Substitutions in a nanobody against a DUF3277 family protein

The target, a DUF3277 family protein: MQSMTTYDAKEVSTIIDNVVQFGFQDGDMVSFSKDNSYIEVQTDAQGQSSAAKNNDNLGTFTINLSQNSPCNKQLMALANGRKEFAISVTHSTEKAWASKAYIEKTPDGSFGKGVPTRSYTIKALDYKHEYN

The starting nanobody: DVQLVESGGGLVQAGGSLRLSCAASGFTIGDYNMYWGRQAPGKGREWVSGILDRNGEIYYADSVKGRFTISRDNAKNTLYLQMNNLKPEDTALYYCARVSTKEGTGLYWGQGTQVTVSS

Backbone model:
């Protein structure tokens, strides 16, 4: 690939506990990040700097579903049961995944004139992220 | 040896109907979450419909609700997609998928069957 390609959000597949996710809210449907830096840099009181490697693989996924998504039932059950599950977010160019993840808490709720968002924060113990 | 083989695609006029089949071998179709996806030429893949293994819960993308129906026949180990009131924007390669349980992520894909809707 020698040039920029057109991005299409429909190319993103999100799978949680073997269930493909549908019914995302407008805007950012899913995001993912590693929680901690690979390298921790410290500077002491005399201005000397050192670096240490961070070996943890903690990561965070955020899933933004419409309140009327059929997937909310499954995600609420995972949250309330404190169940460990696998998650993957896959696009043709990159993938983020974990085999040991938990929903941190049930989403904040609201009801109003428009269809509100239900946001889930998923904490991963073995977060991985690669370009294909 | 997991295999998924789609069939039933073809050329159809707008407003027409087709039924796609996905014959599964190497596993029991009712034990897994099964999905239909599609990919239009030069476009990304999109999910169309799914049916869950245990309770038979069914999901549809908004673009196909009311027109497409997913079903399975456990005796024939076959997944179906009944497509009614087809539109030109439904033109795509349709493939079925089984969610892989290995390492907690991933999908097994069929090779797909082409559906072309002419106006």
């Amino acid at each position: 690939m020698q040039s920029m390609t057109t991005y299409d959000a429909k190319e993103v597949s999100t799978i949680i506990d073997n269930v493909v996710q549908f019914g995302f809210q407008d805007g950012d449907m899913v995001s993912f990040s590693k929680d901690n830096s690979y390298i921790e840099v410290q500077t002491d009181a005399q201005g000397q700097s050192s670096a240490a490697k961070n070996n943890d693989n903690l990561g965070t996924f955020t899933i933004n579903l419409s309140q009327n998504s059929p997937c909310n039932k499954q995600l609420m059950a995972l949250a309330n049961g404190r169940k460990e599950f696998a998650i993957s977010v896959t696009h043709s160019t990159e993938k983020a995944w974990a085999s040991k993840a938990y929903i941190e808490k049930t989403p904040d709720g609201s009801f109003g004139k428009g269809v509100p968002t239900r946001s889930y924060t998923i904490k991963a113990l073995d977060y991985k992220h690669e370009y294909n | 040896d997991v295999q998924l083989v789609e069939s039933g695609g073809g050329l159809v006029q707008a407003g027409g109907s087709l039924r796609l089949s996905c014959a599964a071998s190497g596993f029991t179709i009712g034990d897994y979450n099964m999905y239909w996806g599609r990919q239009a030429p030069g476009k990304g893949r999109e999910w169309v419909s799914g049916i869950l293994d245990r309770n038979g819960e069914i999901y549809y993308a908004d673009s196909v609700k009311g027109r497409f129906t997913i079903s399975r026949d456990n005796a024939k180990n076959t997944l179906y997609l009944q497509m009614n009131n087809l539109k030109p924007e439904d033109t795509a390669l349709y493939y079925c998928a089984r969610v892989s349980t290995k390492e907690g992520t991933g999908l097994y894909w069929g090779q797909g069957t082409q559906v072309t809707v002419s106006s």

The site lies mostly on target strands, where I15, V19, V20 and F22 offer a hydrophobic surface, joined by S88 and W97 and by the loop residues N18 and P70. At the start, the nanobody's CDR1 residues N33 and Y35 hydrogen-bond to the target backbone at N18 and V20, respectively, and its framework W47 covers V20 and F22. From CDR2, L52 rests on target V19, and Y59 spans V19, F22, P70 and C71. From CDR3, V99 and L107 meet target I15, while T105 lies against S88 and W97.

Numbering runs sequentially along each chain and follows no antibody scheme. Every structure and every change in binding here is predicted, not measured. Each mutant is built on the working design, the best nanobody so far.

With E57→W in CDR2, predicted binding appears essentially unaffected. The glutamate only grazes target K73, whereas the indole lies against it, but binder T105 loses its contact with target S88. The exchange brings no clear gain, and E57 stays.

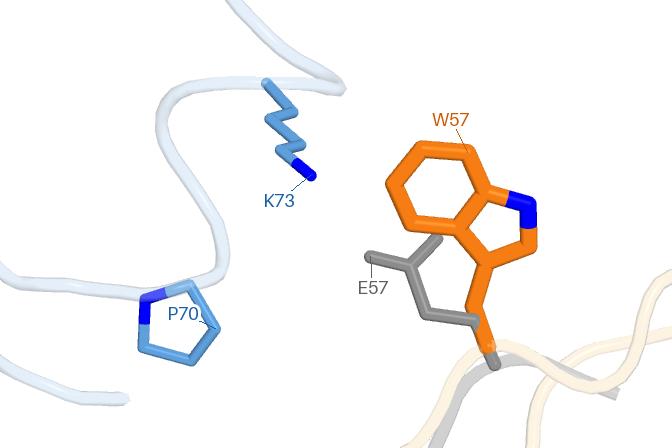
E57→W beside target P70 and K73, with the old side chain gray, the new one orange and target residues blue. In every panel, a dashed line is a polar contact in that particular model; the text counts only contacts that most of the models share.

The pair Y35→L/T105→D makes the modelled hold far looser. No reliable binding geometry emerges. Leucine cannot make the tyrosine's hydrogen bond to the target V20 backbone, and aspartate brings a charge where threonine meets target S88 and W97. Either could be responsible, and neither is kept.

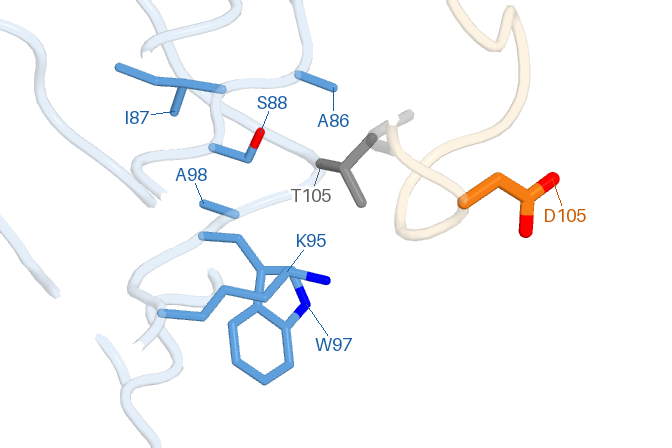
T105→D laid onto the earlier design's pose, with target S88, K95 and W97 among the residues drawn.

For Y59→H/E103→N, the computed outcome is strongly positive. The smaller histidine in CDR2 keeps target F22 and P70 but gives up V19 and C71. In CDR3, the glutamate brushes target S99, while the asparagine finds no steady partner, and binder T105 comes away from target S88 and W97. These lost contacts do not explain the gain, and neither substitution can be credited alone. The double mutant becomes the working design.

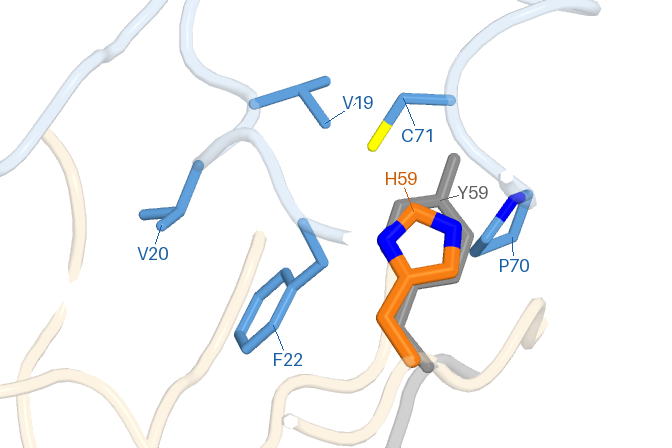
Y59→H with target V19, V20, F22, P70 and C71.

G104→P in CDR3 improves predicted affinity over the working design. The glycine has no lasting contact, whereas the proline ring sits against target W97. The backbone of binder T105 gains a hydrogen bond to target S88, although binder T101 loses its backbone hydrogen bond and close contact with target N18. Proline pairs well with aromatic rings and restricts the backbone, so it may both supply a contact and settle the loop. It is carried forward.

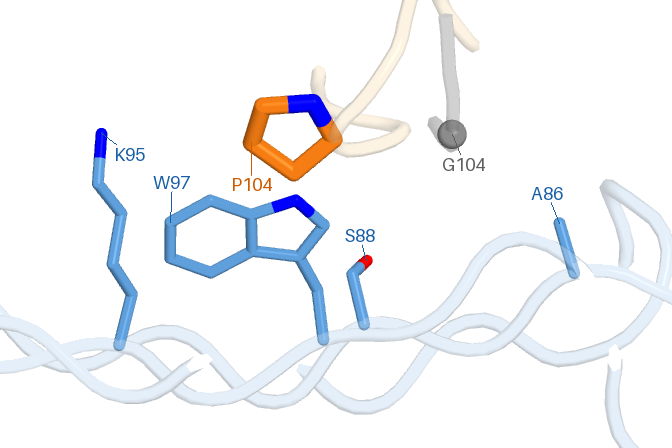
G104→P with target A86, S88, K95 and W97.

Making N103→M is expected to leave binding about where it is. In the working design, this asparagine now hydrogen-bonds to target W97. Methionine instead lies across A86, W97 and S99, and binder P104 picks up target K95. The added packing seems only to repay the lost bond, so N103 stays.

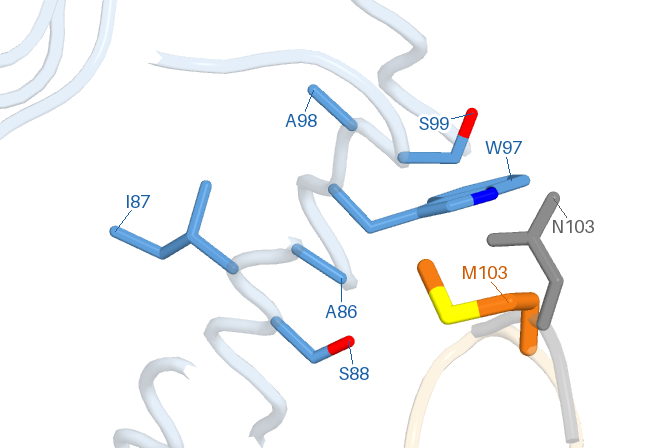
N103→M with target residues including A86, W97 and S99.

With T105→F, computed binding comes out weaker. The threonine touches target I15 and bonds to S88 through its backbone. Phenylalanine lies against S88 and W97, but the nanobody shifts and its P104 loses target W97. The large ring probably disturbs a better arrangement of the loop, and T105 is retained.

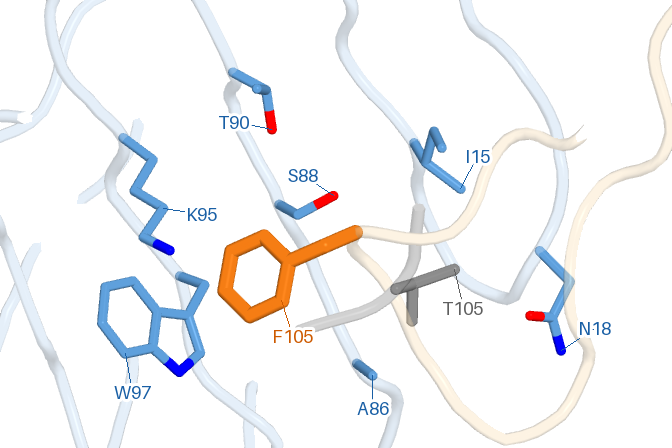
T105→F with target residues including I15, S88 and W97.

In the presence of L107→E, predicted binding is greatly diminished. This CDR3 leucine covers target I15, and the mutant has no dependable placement on the target. A carboxylate is costly to strip of water against a hydrocarbon side chain, which is the likely problem. L107 stays.

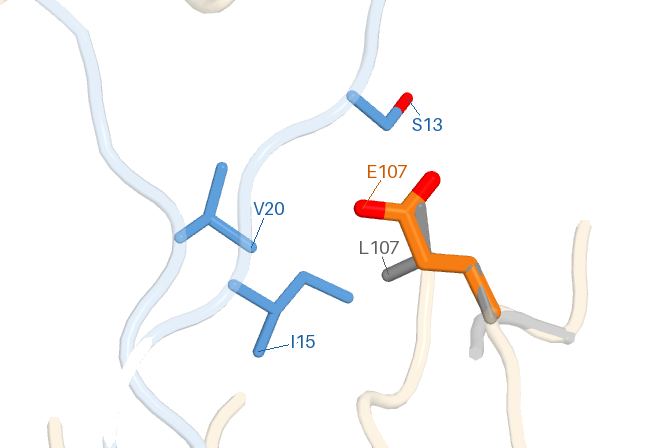
L107→E laid onto the earlier design's pose, with target S13, I15 and V20.

The change L52→T leaves the modelled grip much looser. The CDR2 leucine rests on target V19, while the threonine mutant cannot be placed with confidence. Being shorter and more polar, threonine presumably fails to cover the valine, and it is dropped.

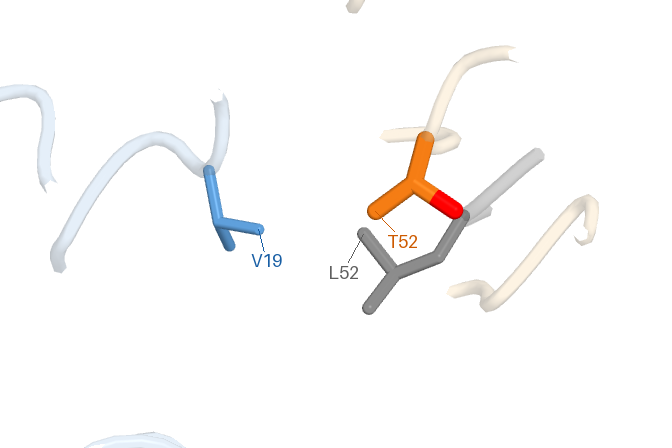
L52→T with target V19.

Computed against the working design, Y35→F is strongly negative for binding. The tyrosine lies against target V20 and F22 and hydrogen-bonds to the V20 backbone. Phenylalanine keeps the ring and lacks only the hydroxyl, yet no convincing complex emerges. That points to the hydrogen bond as an anchor, and Y35 remains.

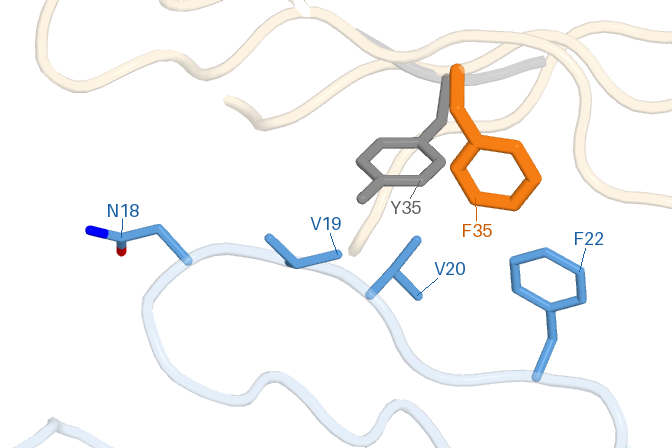
Y35→F with target N18, V19, V20 and F22.

H59→V/T105→S brings a decline in predicted affinity. Valine meets target F22 and P70, as histidine does. Serine preserves the threonine's contacts with target I15 and S88 and adds a hydrogen bond to N18, while binder N103 gains target S99. The contacts do not account for the decline, which cannot be assigned to either substitution. Both are set aside.

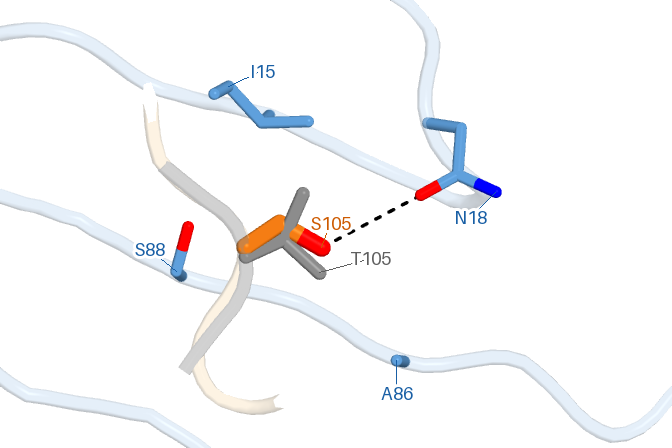
T105→S with target I15, N18, A86 and S88.

If T101→Y were made, the prediction is that binding would be severely compromised. This CDR3 threonine only skims target N18, yet the mutant finds no well-defined position. There may be too little room for a tyrosine, or the loop may need threonine for its shape. T101 is kept.

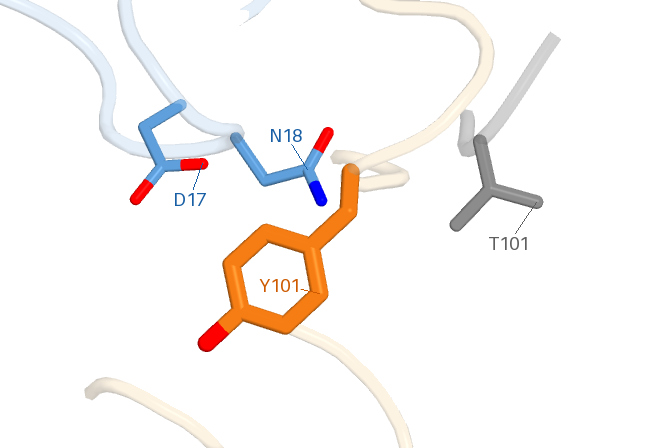
T101→Y laid onto the earlier design's pose, with target D17 and N18.

With P104→V, modelled binding comes out far weaker. Where proline sits against target W97, valine makes no persistent contact. The nanobody moves, and its T105 loses the backbone hydrogen bond to target S88. A hydrophobic side chain of similar size seems unable to stand in for the ring, so proline stays.

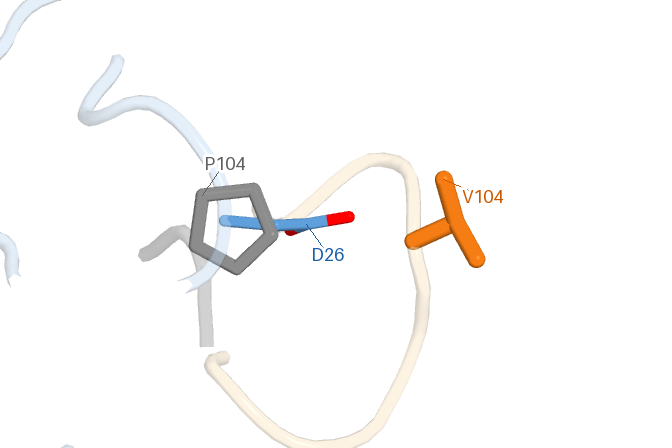
P104→V with the old binder laid onto the new pose, and target D26 drawn.

In the L52→H/E57→R mutant, predicted binding appears sharply reduced. The arrangement of the complex becomes uncertain. Histidine puts a polar ring where leucine covers target V19, and arginine brings positive charge where glutamate grazes target P70 and K73. The earlier threonine result makes position 52 a suspect, but the effects are not separated here. Neither substitution is kept.

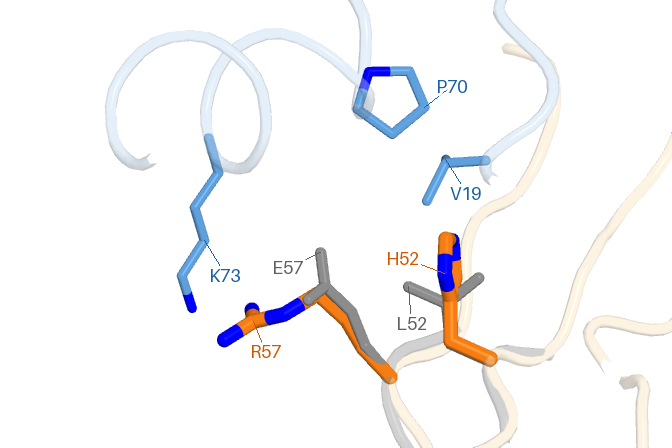
L52→H/E57→R laid onto the earlier design's pose, with target V19, P70 and K73.

E57→D makes the computed hold neither appreciably tighter nor looser. The shorter acid loses the glutamate's glancing contacts with target P70 and K73. Together with the tryptophan result, this suggests that the position contributes little. The working design is unchanged.

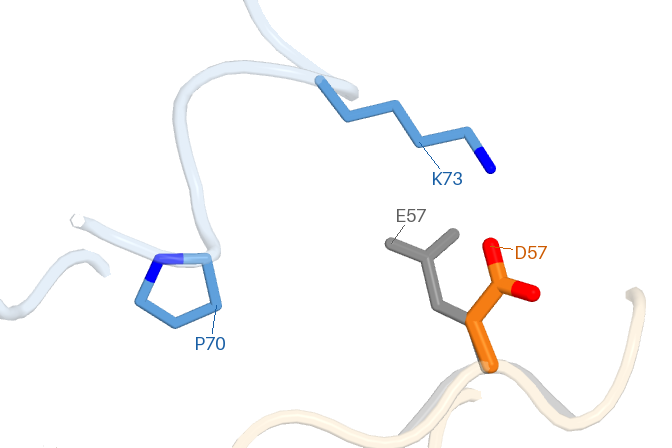
E57→D with target P70 and K73.

For L52→I/P104→W, the computed outcome is heavily negative. No trustworthy pose is found. Isoleucine branches closer to the backbone than leucine and may fit target V19 less well, while tryptophan replaces the compact proline against target W97 with much greater bulk. Their shares of the loss are unknown, and both are dropped.

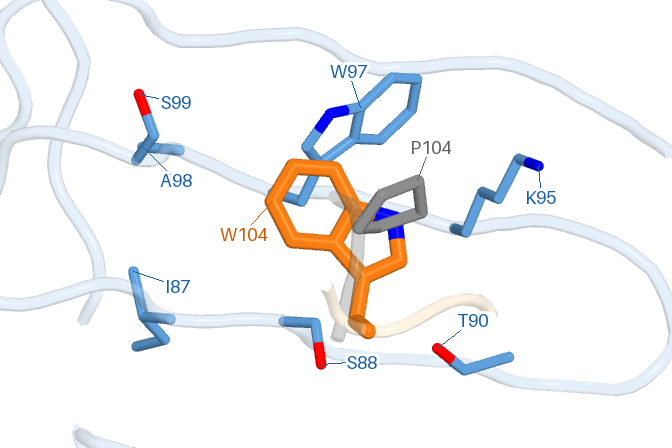
P104→W laid onto the earlier design's pose, with target residues including S88, K95 and W97.

P104→L gives a steep decline in predicted affinity. The proline's fit against target W97 gives way to a complex with no reliable geometry. As with valine, hydrophobicity is not enough, which suggests that the loop depends on proline's shape or backbone restraint. P104 remains.

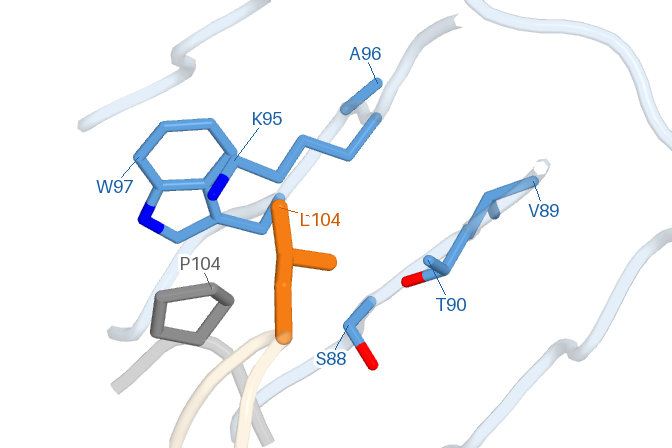
P104→L laid onto the earlier design's pose, with target residues including S88, K95 and W97.

The best design overall carries Y59→H/E103→N/G104→P: DVQLVESGGGLVQAGGSLRLSCAASGFTIGDYNMYWGRQAPGKGREWVSGILDRNGEIHYADSVKGRFTISRDNAKNTLYLQMNNLKPEDTALYYCARVSTKNPTGLYWGQGTQVTVSS

It is predicted to bind far better than the starting nanobody, with moderate confidence in the modelled interface.

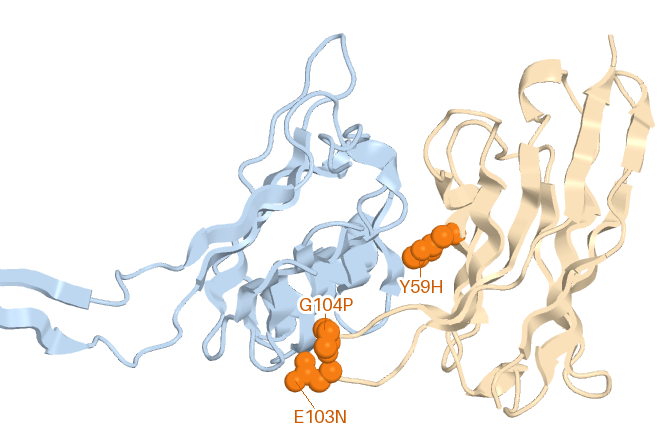
The whole final complex, with the target pale blue, the binder pale orange and the side chains of Y59→H/E103→N/G104→P as orange spheres.

The predictions favor a binder that covers this target's hydrophobic strand residues and hydrogen-bonds to its backbone. Binder position 35 wants tyrosine, hydroxyl included, for target V20, and positions 52 and 107 want leucine against target V19 and I15, respectively. Binder N33, W47 and V99 also make contact, as do the framework backbones of G44 and R45 with target D8 and E11, though none of these is tested by substitution.

In CDR3, the models prefer proline at 104 against target W97, and threonine at 105 touching target I15 with its backbone bonded to S88. Binder H59 and N103 are favored as a pair, although 103 also accepts methionine, and 57 tolerates tryptophan or aspartate. The predictions argue against polar or charged replacements for the two leucines, loss of the Y35 hydroxyl, aromatic bulk at 101 or 105, and giving up the proline for another hydrophobic side chain.